The starting design is a nanobody (VHH) modelled against a MocB-like protein from Eubacteriales.

Target sequence: MQRNIIRQFRLNKEENETLKRKAKLCCVTDSALIRMLILGFIPKPKPDKEFYDALRYLSSISNSLHQISAKANALNFVDVPKLEKELKNIEKLKDDLYSKYINPDRDDDKWR

Starting nanobody: EVQLVESGGGLVQAGGSLRLSCVASGINLSLDDMAWYRQPPGNERDWVATIREDLTFYADSVKGRFTVSRDNAKNTLYLQMNSLEPEDTATYYCWDRDSNIWGQGTLVTVSS

Predicted starting complex, target first:
Amino acid sequence: MQRNIIRQFRLNKEENETLKRKAKLCCVTDSALIRMLILGFIPKPKPDKEFYDALRYLSSISNSLHQISAKANALNFVDVPKLEKELKNIEKLKDDLYSKYINPDRDDDKWR
Amino acid sequence: EVQLVESGGGLVQAGGSLRLSCVASGINLSLDDMAWYRQPPGNERDWVATIREDLTFYADSVKGRFTVSRDNAKNTLYLQMNSLEPEDTATYYCWDRDSNIWGQGTLVTVSS
Repeated sequence: MQRNIIRQFRLNKEENETLKRKAKLCCVTDSALIRMLILGFIPKPKPDKEFYDALRYLSSISNSLHQISAKANALNFVDVPKLEKELKNIEKLKDDLYSKYINPDRDDDKWR
Repeated sequence: EVQLVESGGGLVQAGGSLRLSCVASGINLSLDDMAWYRQPPGNERDWVATIREDLTFYADSVKGRFTVSRDNAKNTLYLQMNSLEPEDTATYYCWDRDSNIWGQGTLVTVSS
């Protein structure tokens, strides 16, 4: 979809500095930030490498435990249902952390 | 110009499956957080799933039914949707978080 429509508006100094600062923190242009906010998204600062490394560790642990669970179930050595419950908890934590710290928020209250 | 183009949407009965594709041009997706969002009729655009390298993340409503994947050689993002329900009816968008570029969407309709 082409962006063919131009709109003009005035900002004061504080509004302009805030727009520039937020766009920089989110690694987008001023116009991209405005378009994102119009769609009702609130973007977040890009996390550092260590946060992504932590998510990778959670994924690696989950994959290893799935493999162990499959082999242990075949050999009847562990409480497989309890292990699968904990694996689901780990996967949920991983997804919740991504959503909380990386996904943009939804501005459900922007017109109160 | 950077573009994302979704395809694979259509009409499917409840319990069925669809595979969506998102082909990128003008950008290398291999290191980006690439996401699927969906917008049900008359509602806001909601997060579905994200892939970064080999890490995948899912919204609660789709865990266990949807799988996001990527083919770096084809510069293509996929969403495999299984066990579809009428509540999955929406326009599905791919999004590159790091460039903040959206596709134009592909409509998925799930009939009961």

All structures here are computer models, and every effect on binding is predicted from them, not measured. Residues are numbered sequentially along each chain, not by an antibody scheme, and belong to the nanobody unless marked as the target's.

CDR2 lies against the target's helices: E53 and D54 form salt bridges with target R56, while F57 rests against target L55, K94 and Y98. In CDR3, W95 and N100 meet target M36. The framework also takes part, with Y37 and W102 against target F41, and W47 against target Y98. This design is the first parent sequence, the running best from which each variant is made and against which it is judged.

## R52I

R52 in CDR2 leans against target Y52. What happens when it becomes isoleucine?

Prediction: The modelled interface improves, and R52I enters the parent sequence. I52 touches both target Y52 and Y98, suggesting that a compact hydrophobic side chain suits these rings. Target Y98 now hydrogen-bonds to T50 instead of D33, which gains a salt bridge with target K46.

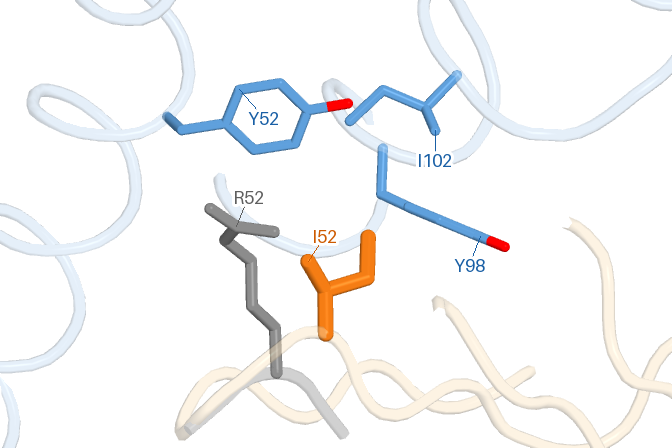
R52I, with the old side chain in gray, the new one in orange, and target Y52, Y98 and I102 in blue. The close-ups each come from a single predicted structure, whose polar contacts are dashed; the discussion ignores those that don't recur across predictions.

## Y58F, R97F and S99N

The backbone of Y58 bonds to target D95, R97 bonds to the backbone of target C26, and S99 grazes target R3, A32 and R35. How do Y58F, R97F and S99N fare together?

Prediction: The variant scores far below the parent sequence. It cannot be placed reliably on the target, so no contacts reveal which substitution is responsible.

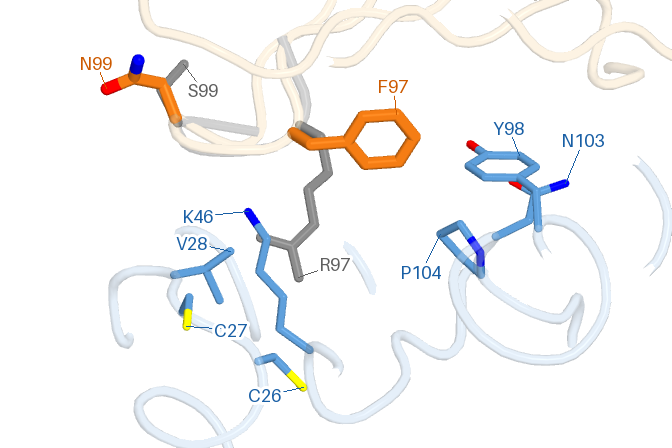
R97F and S99N overlaid on the parent's pose, near target C26, K46, Y98 and P104.

## N100I

N100 in CDR3 touches target A32 and M36 and makes a backbone hydrogen bond to target R3. What does isoleucine do here?

Prediction: Predicted affinity decreases. I100 keeps those contacts and adds target R35, but W95 leaves target P104 and E44 loses its salt bridge with target R106. These losses may outweigh the local gain.

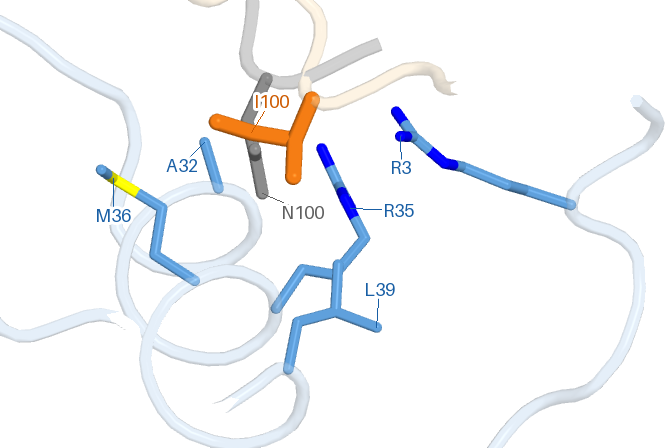
N100I beside target R3, A32, R35 and M36.

## L55D, F57Y and N100Y

The nanobody's L55 touches target L55 and R56, F57 touches target L55, K94 and Y98, and N100 meets target R3, A32 and M36. What follows from L55D, F57Y and N100Y?

Prediction: The modelled interface deteriorates. D55 bonds to target S59 and K94, and Y100 reaches a broader patch including target V28 and L33. However, neither D55 nor Y57 touches target L55, and the new contacts may not repay that lost hydrophobic packing.

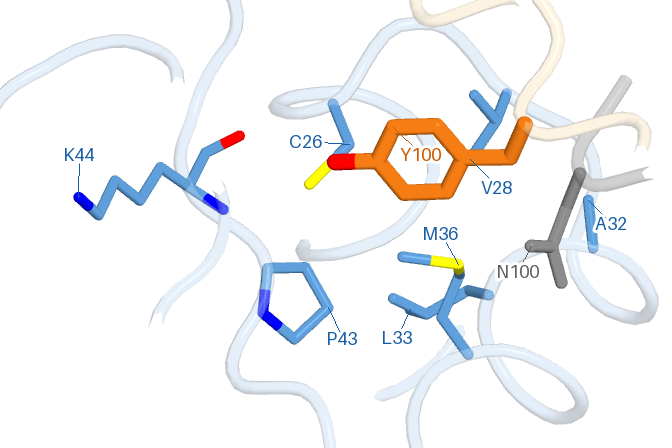
N100Y among target C26, V28, A32, L33, M36 and P43.

## Y58F

Y58 in CDR2 hydrogen-bonds to target D95 through its backbone. What is the effect of Y58F alone?

Prediction: The substitution is predicted to be harmless, though it is not carried forward. F58 keeps the bond, which does not involve the tyrosine hydroxyl.

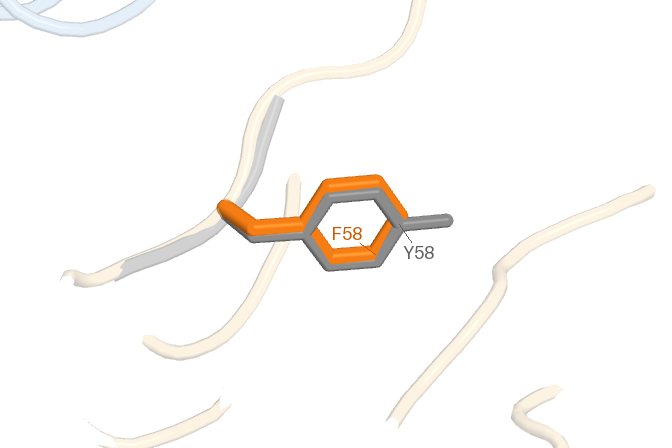
Y58F, with no target residue close enough to draw.

## F57H, Y58F and R97K

F57 lies against target L55, K94 and Y98, while Y58 and R97 bond to target D95 and C26, respectively. How does the complex respond to F57H, Y58F and R97K?

Prediction: Predicted affinity decreases sharply. The nanobody shifts: H57 trades target L55 for D95, F58 disengages, and K97 bonds to the target backbone at K44 and I102. Since Y58F alone is tolerated, the other substitutions are likelier causes.

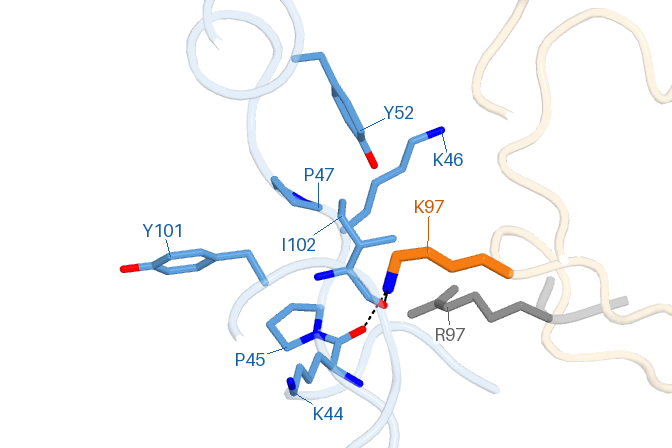
R97K near target K44, K46, Y101 and I102.

## D33T, E53L and F57L

D33 in CDR1 pairs with target K46, E53 pairs with target R56, and F57 contacts target L55, K94 and Y98. What do D33T, E53L and F57L bring?

Prediction: The variant is far inferior by the score, and its position on the target is uncertain. Removing acidic partners and an aromatic ring together plausibly takes away too much, but their effects cannot be separated.

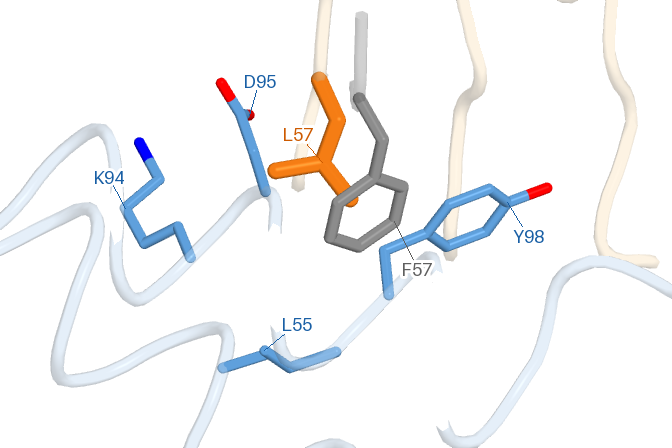
F57L with target L55, K94, D95 and Y98.

## T50M

T50 in CDR2 both touches and hydrogen-bonds to target Y98. How does methionine compare?

Prediction: The modelled interface deteriorates greatly. M50 still touches target Y98, but the hydrogen bond passes to W47, and I52 loses contact with that ring. The backbone bonds from T56 and Y58 also disappear, suggesting that the longer side chain pushes CDR2 out of place.

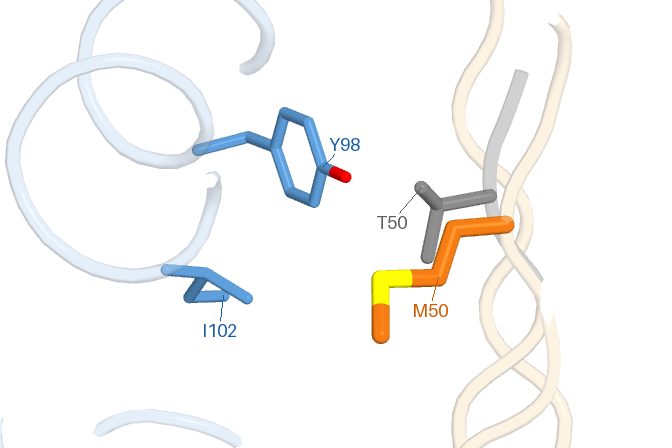
T50M beside target Y98 and I102.

## N28D

N28 in CDR1 has no lasting contact with the target. Does a negative charge here matter?

Prediction: The variant scores about level with the parent sequence, which is retained. D28 also finds no partner, probably leaving its charge to the solvent.

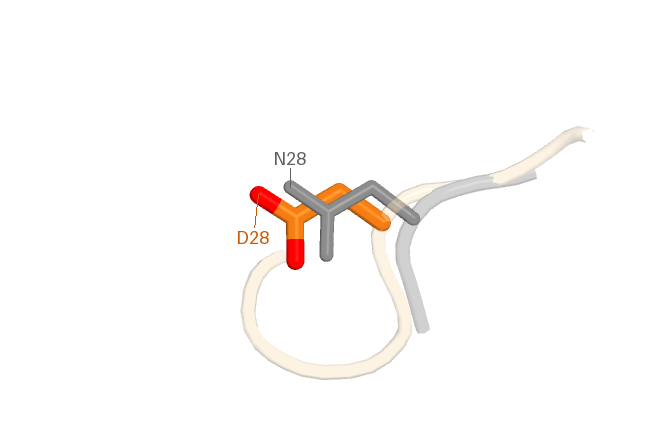
N28D, with no target residue within drawing range.

## F57Y

The ring of F57 sits among target L55, K94 and Y98. What happens when F57Y adds just a hydroxyl?

Prediction: The substitution is predicted to be very harmful, and no dependable binding arrangement emerges. The site may lack room or a bonding partner for the hydroxyl, though there are no contacts to confirm this.

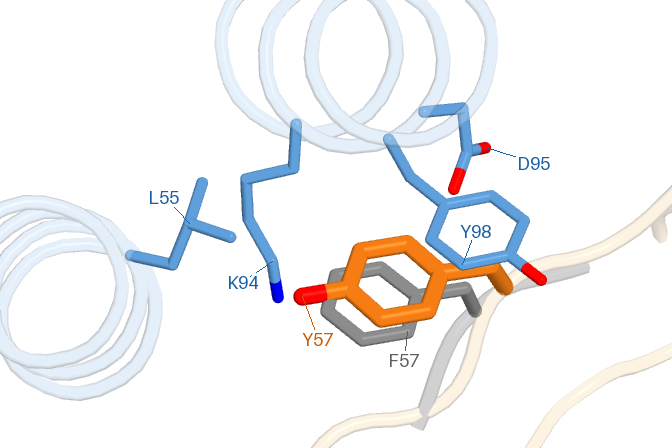
F57Y with target L55, K94, D95 and Y98.

## R97S

R97 in CDR3 bonds to the backbone of target C26 and lies near the similarly charged target K46. How does serine fare?

Prediction: Predicted affinity decreases steeply, and the model cannot settle on a placement. Serine removes the charge repulsion, but may be too short to reach the target from here.

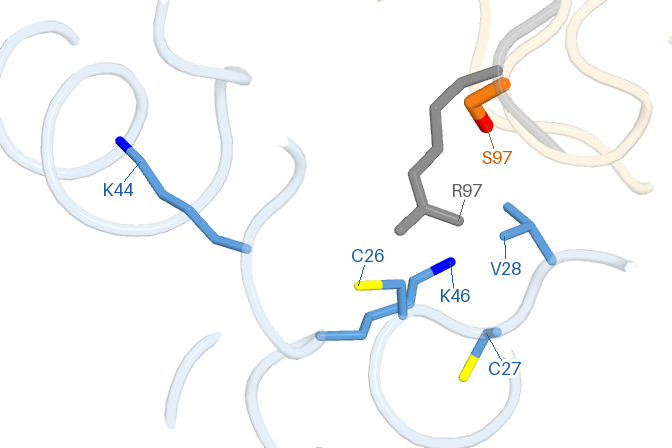
R97S overlaid on the parent's pose, near target C26, K44 and K46.

## T56V

T56 in CDR2 makes a backbone hydrogen bond to target K94. What if valine replaces it?

Prediction: Predicted affinity is essentially unchanged, and the parent sequence keeps T56. Valine has a similar shape and preserves the bond, so the hydroxyl appears dispensable.

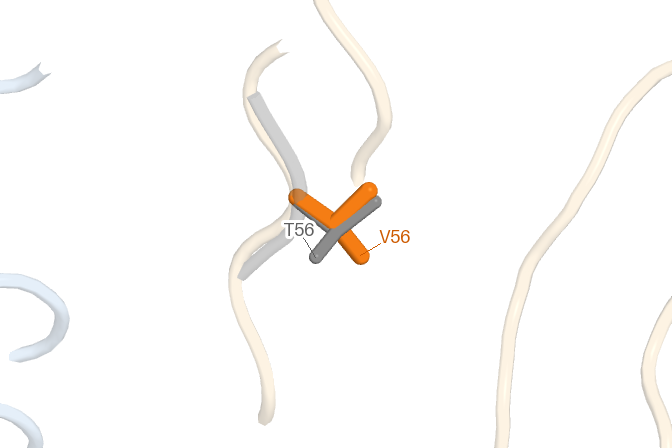
T56V, with no target residue near enough to show.

## L55V

The nanobody's L55 rests against target L55 and R56. What does the shorter valine do?

Prediction: The variant scores below the parent sequence. V55 touches target R56 and S59 but misses target L55, and the salt bridges from D33 and D54 are lost. Leucine's extra reach probably helps seat CDR2.

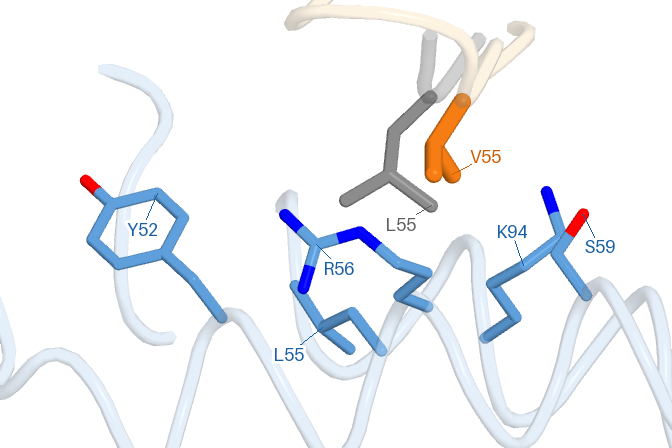
L55V near target L55, R56 and S59.

## E53W, L55I and Y58W

E53 pairs with target R56, L55 touches target L55 and R56, and Y58 bonds to target D95. What comes of E53W, L55I and Y58W?

Prediction: The modelled interface deteriorates markedly. I55 keeps leucine's partners, but W53 lies against target R56 without a salt bridge, and W58 only brushes target D95. The lost polar interactions may explain the result, although none is tested separately.

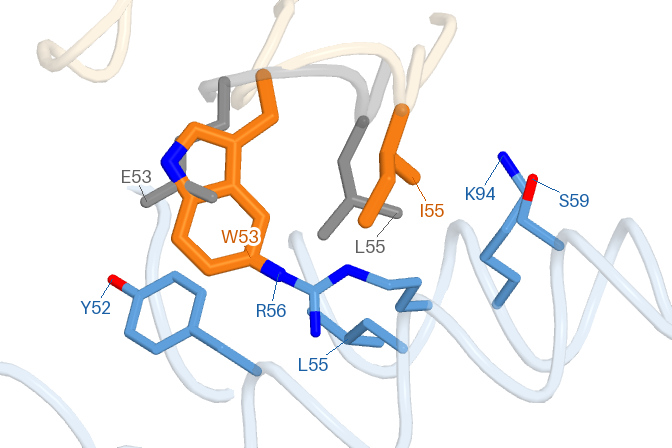
L55I and E53W near target Y52, L55, R56 and S59.

## D54N, L55I and N100E

D54 pairs with target R56, L55 contacts target L55 and R56, and N100 meets target R3, A32 and M36. How do D54N, L55I and N100E perform?

Prediction: The variant is inferior by the score. E100 gains a salt bridge with target R35 and a hydrogen bond to target T29, but leaves target M36. Neutral N54 loses target R56, and D33, I52 and Y58 also lose contacts, which together may outweigh the new bonds.

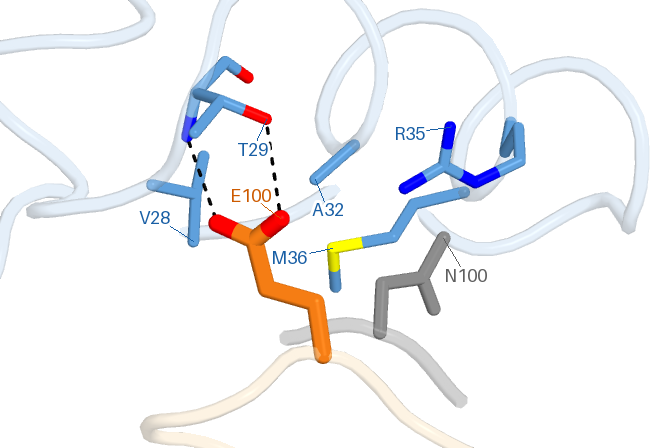
N100E beside target T29, A32, R35 and M36.

## D33E, R97F and N100I

D33 pairs with target K46, R97 bonds to target C26 near that same lysine, and N100 meets target R3, A32 and M36. What follows from D33E, R97F and N100I?

Prediction: Predicted affinity increases, and all three substitutions enter the parent sequence. E33 only skims target Y98 and I102, F97 rests on target P104, and I100 adds target R35. W95 gains target L39 and F41, and E1 gains target M1, although bonds to target R106 and the contact between I52 and target Y52 are lost.

N100I alone scores lower and costs W95 its contact with target P104, so F97 may compensate by covering that proline. R97F also appears in an earlier, much poorer variant, so the credit belongs to the combination.

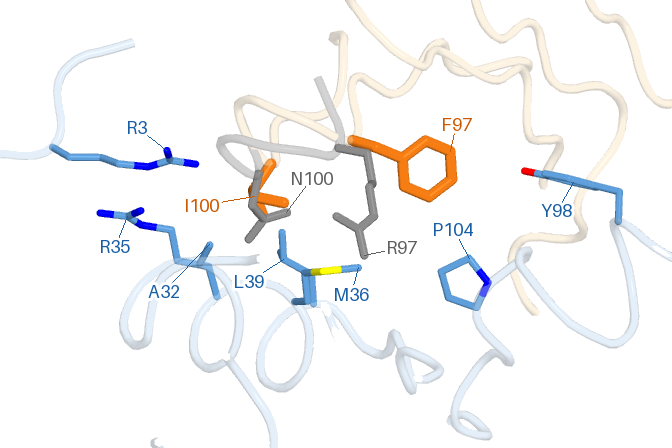
N100I and R97F with target A32, R35, M36, L39 and P104.

## S99D

In the new parent sequence, S99 in CDR3 makes a backbone hydrogen bond to target R3. What does aspartate change?

Prediction: The variant scores about the same and is not adopted. D99 keeps the bond without forming a salt bridge, suggesting that the backbone does the work here.

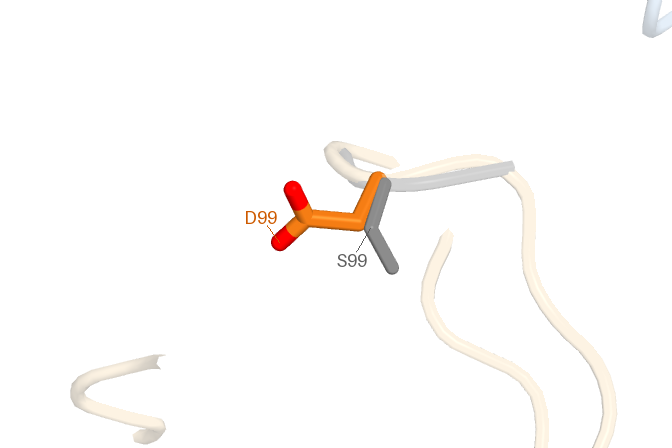
S99D, with no target residue close enough to draw.

## E33P

E33 in CDR1 makes only glancing contact with target Y98 and I102. How does proline fare?

Prediction: The substitution is predicted to be strongly harmful. P33 has no stable partner, W95 trades target L39 and F41 for M36, and E1 leaves target M1. Proline restricts the backbone and lacks an amide hydrogen, so it may disturb the neighbouring loops.

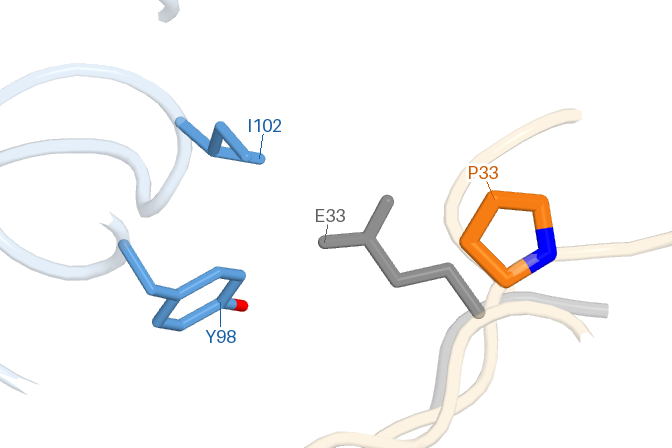
E33P near target Y98 and I102.

## F57G, Y58V and I101L

F57 contacts target L55, K94 and Y98, Y58 bonds to target D95, and I101 in CDR3 touches target M1. What do F57G, Y58V and I101L produce?

Prediction: The variant scores far below the parent sequence and has no trustworthy docking position. Loss of the F57 ring is a plausible cause, given its sensitivity to tyrosine, but the other substitutions may contribute.

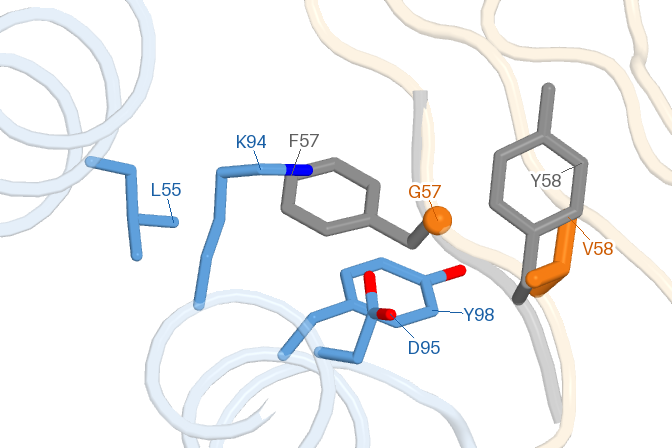
F57G and Y58V overlaid on the parent's pose, near target L55, K94, D95 and Y98.

## The resulting design

The best design carries D33E, R52I, R97F and N100I. It scores far above the start, and its interface is predicted with moderate confidence.

Final sequence: EVQLVESGGGLVQAGGSLRLSCVASGINLSLDEMAWYRQPPGNERDWVATIIEDLTFYADSVKGRFTVSRDNAKNTLYLQMNSLEPEDTATYYCWDFDSIIWGQGTLVTVSS

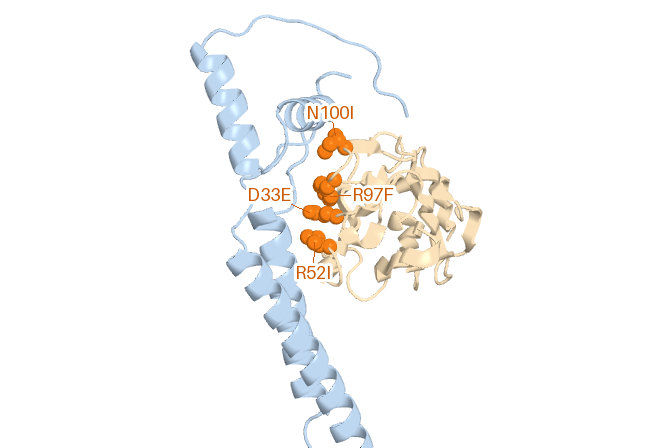
The final complex, with the target in pale blue, the nanobody in pale orange, and the substituted side chains as orange spheres.

## What does this target want from a binder?

The predictions favor a closely fitted CDR2 around target L55 and Y98: phenylalanine at 57, leucine at 55, isoleucine at 52 and a small, hydrogen-bonding threonine at 50. Acidic residues at 53 and 54 complement target R56, although their removal is tested only in combinations.

In CDR3, they favor hydrophobic W95, F97 and I100 over target M36, L39, F41 and P104, with F97 and I100 supported only as a set with E33. Framework aromatics add cover for target F41 and Y98. Positions 56, 58 and 99 bond through the backbone and tolerate T56V, Y58F and S99D without gain.

The predictions argue against even an added hydroxyl on F57, a long side chain at 50, a shorter one at 55, serine at 97 and proline at 33. They generally favor leaving the CDR2 contacts with target L55, R56 and Y98 intact over trading them for new ones elsewhere.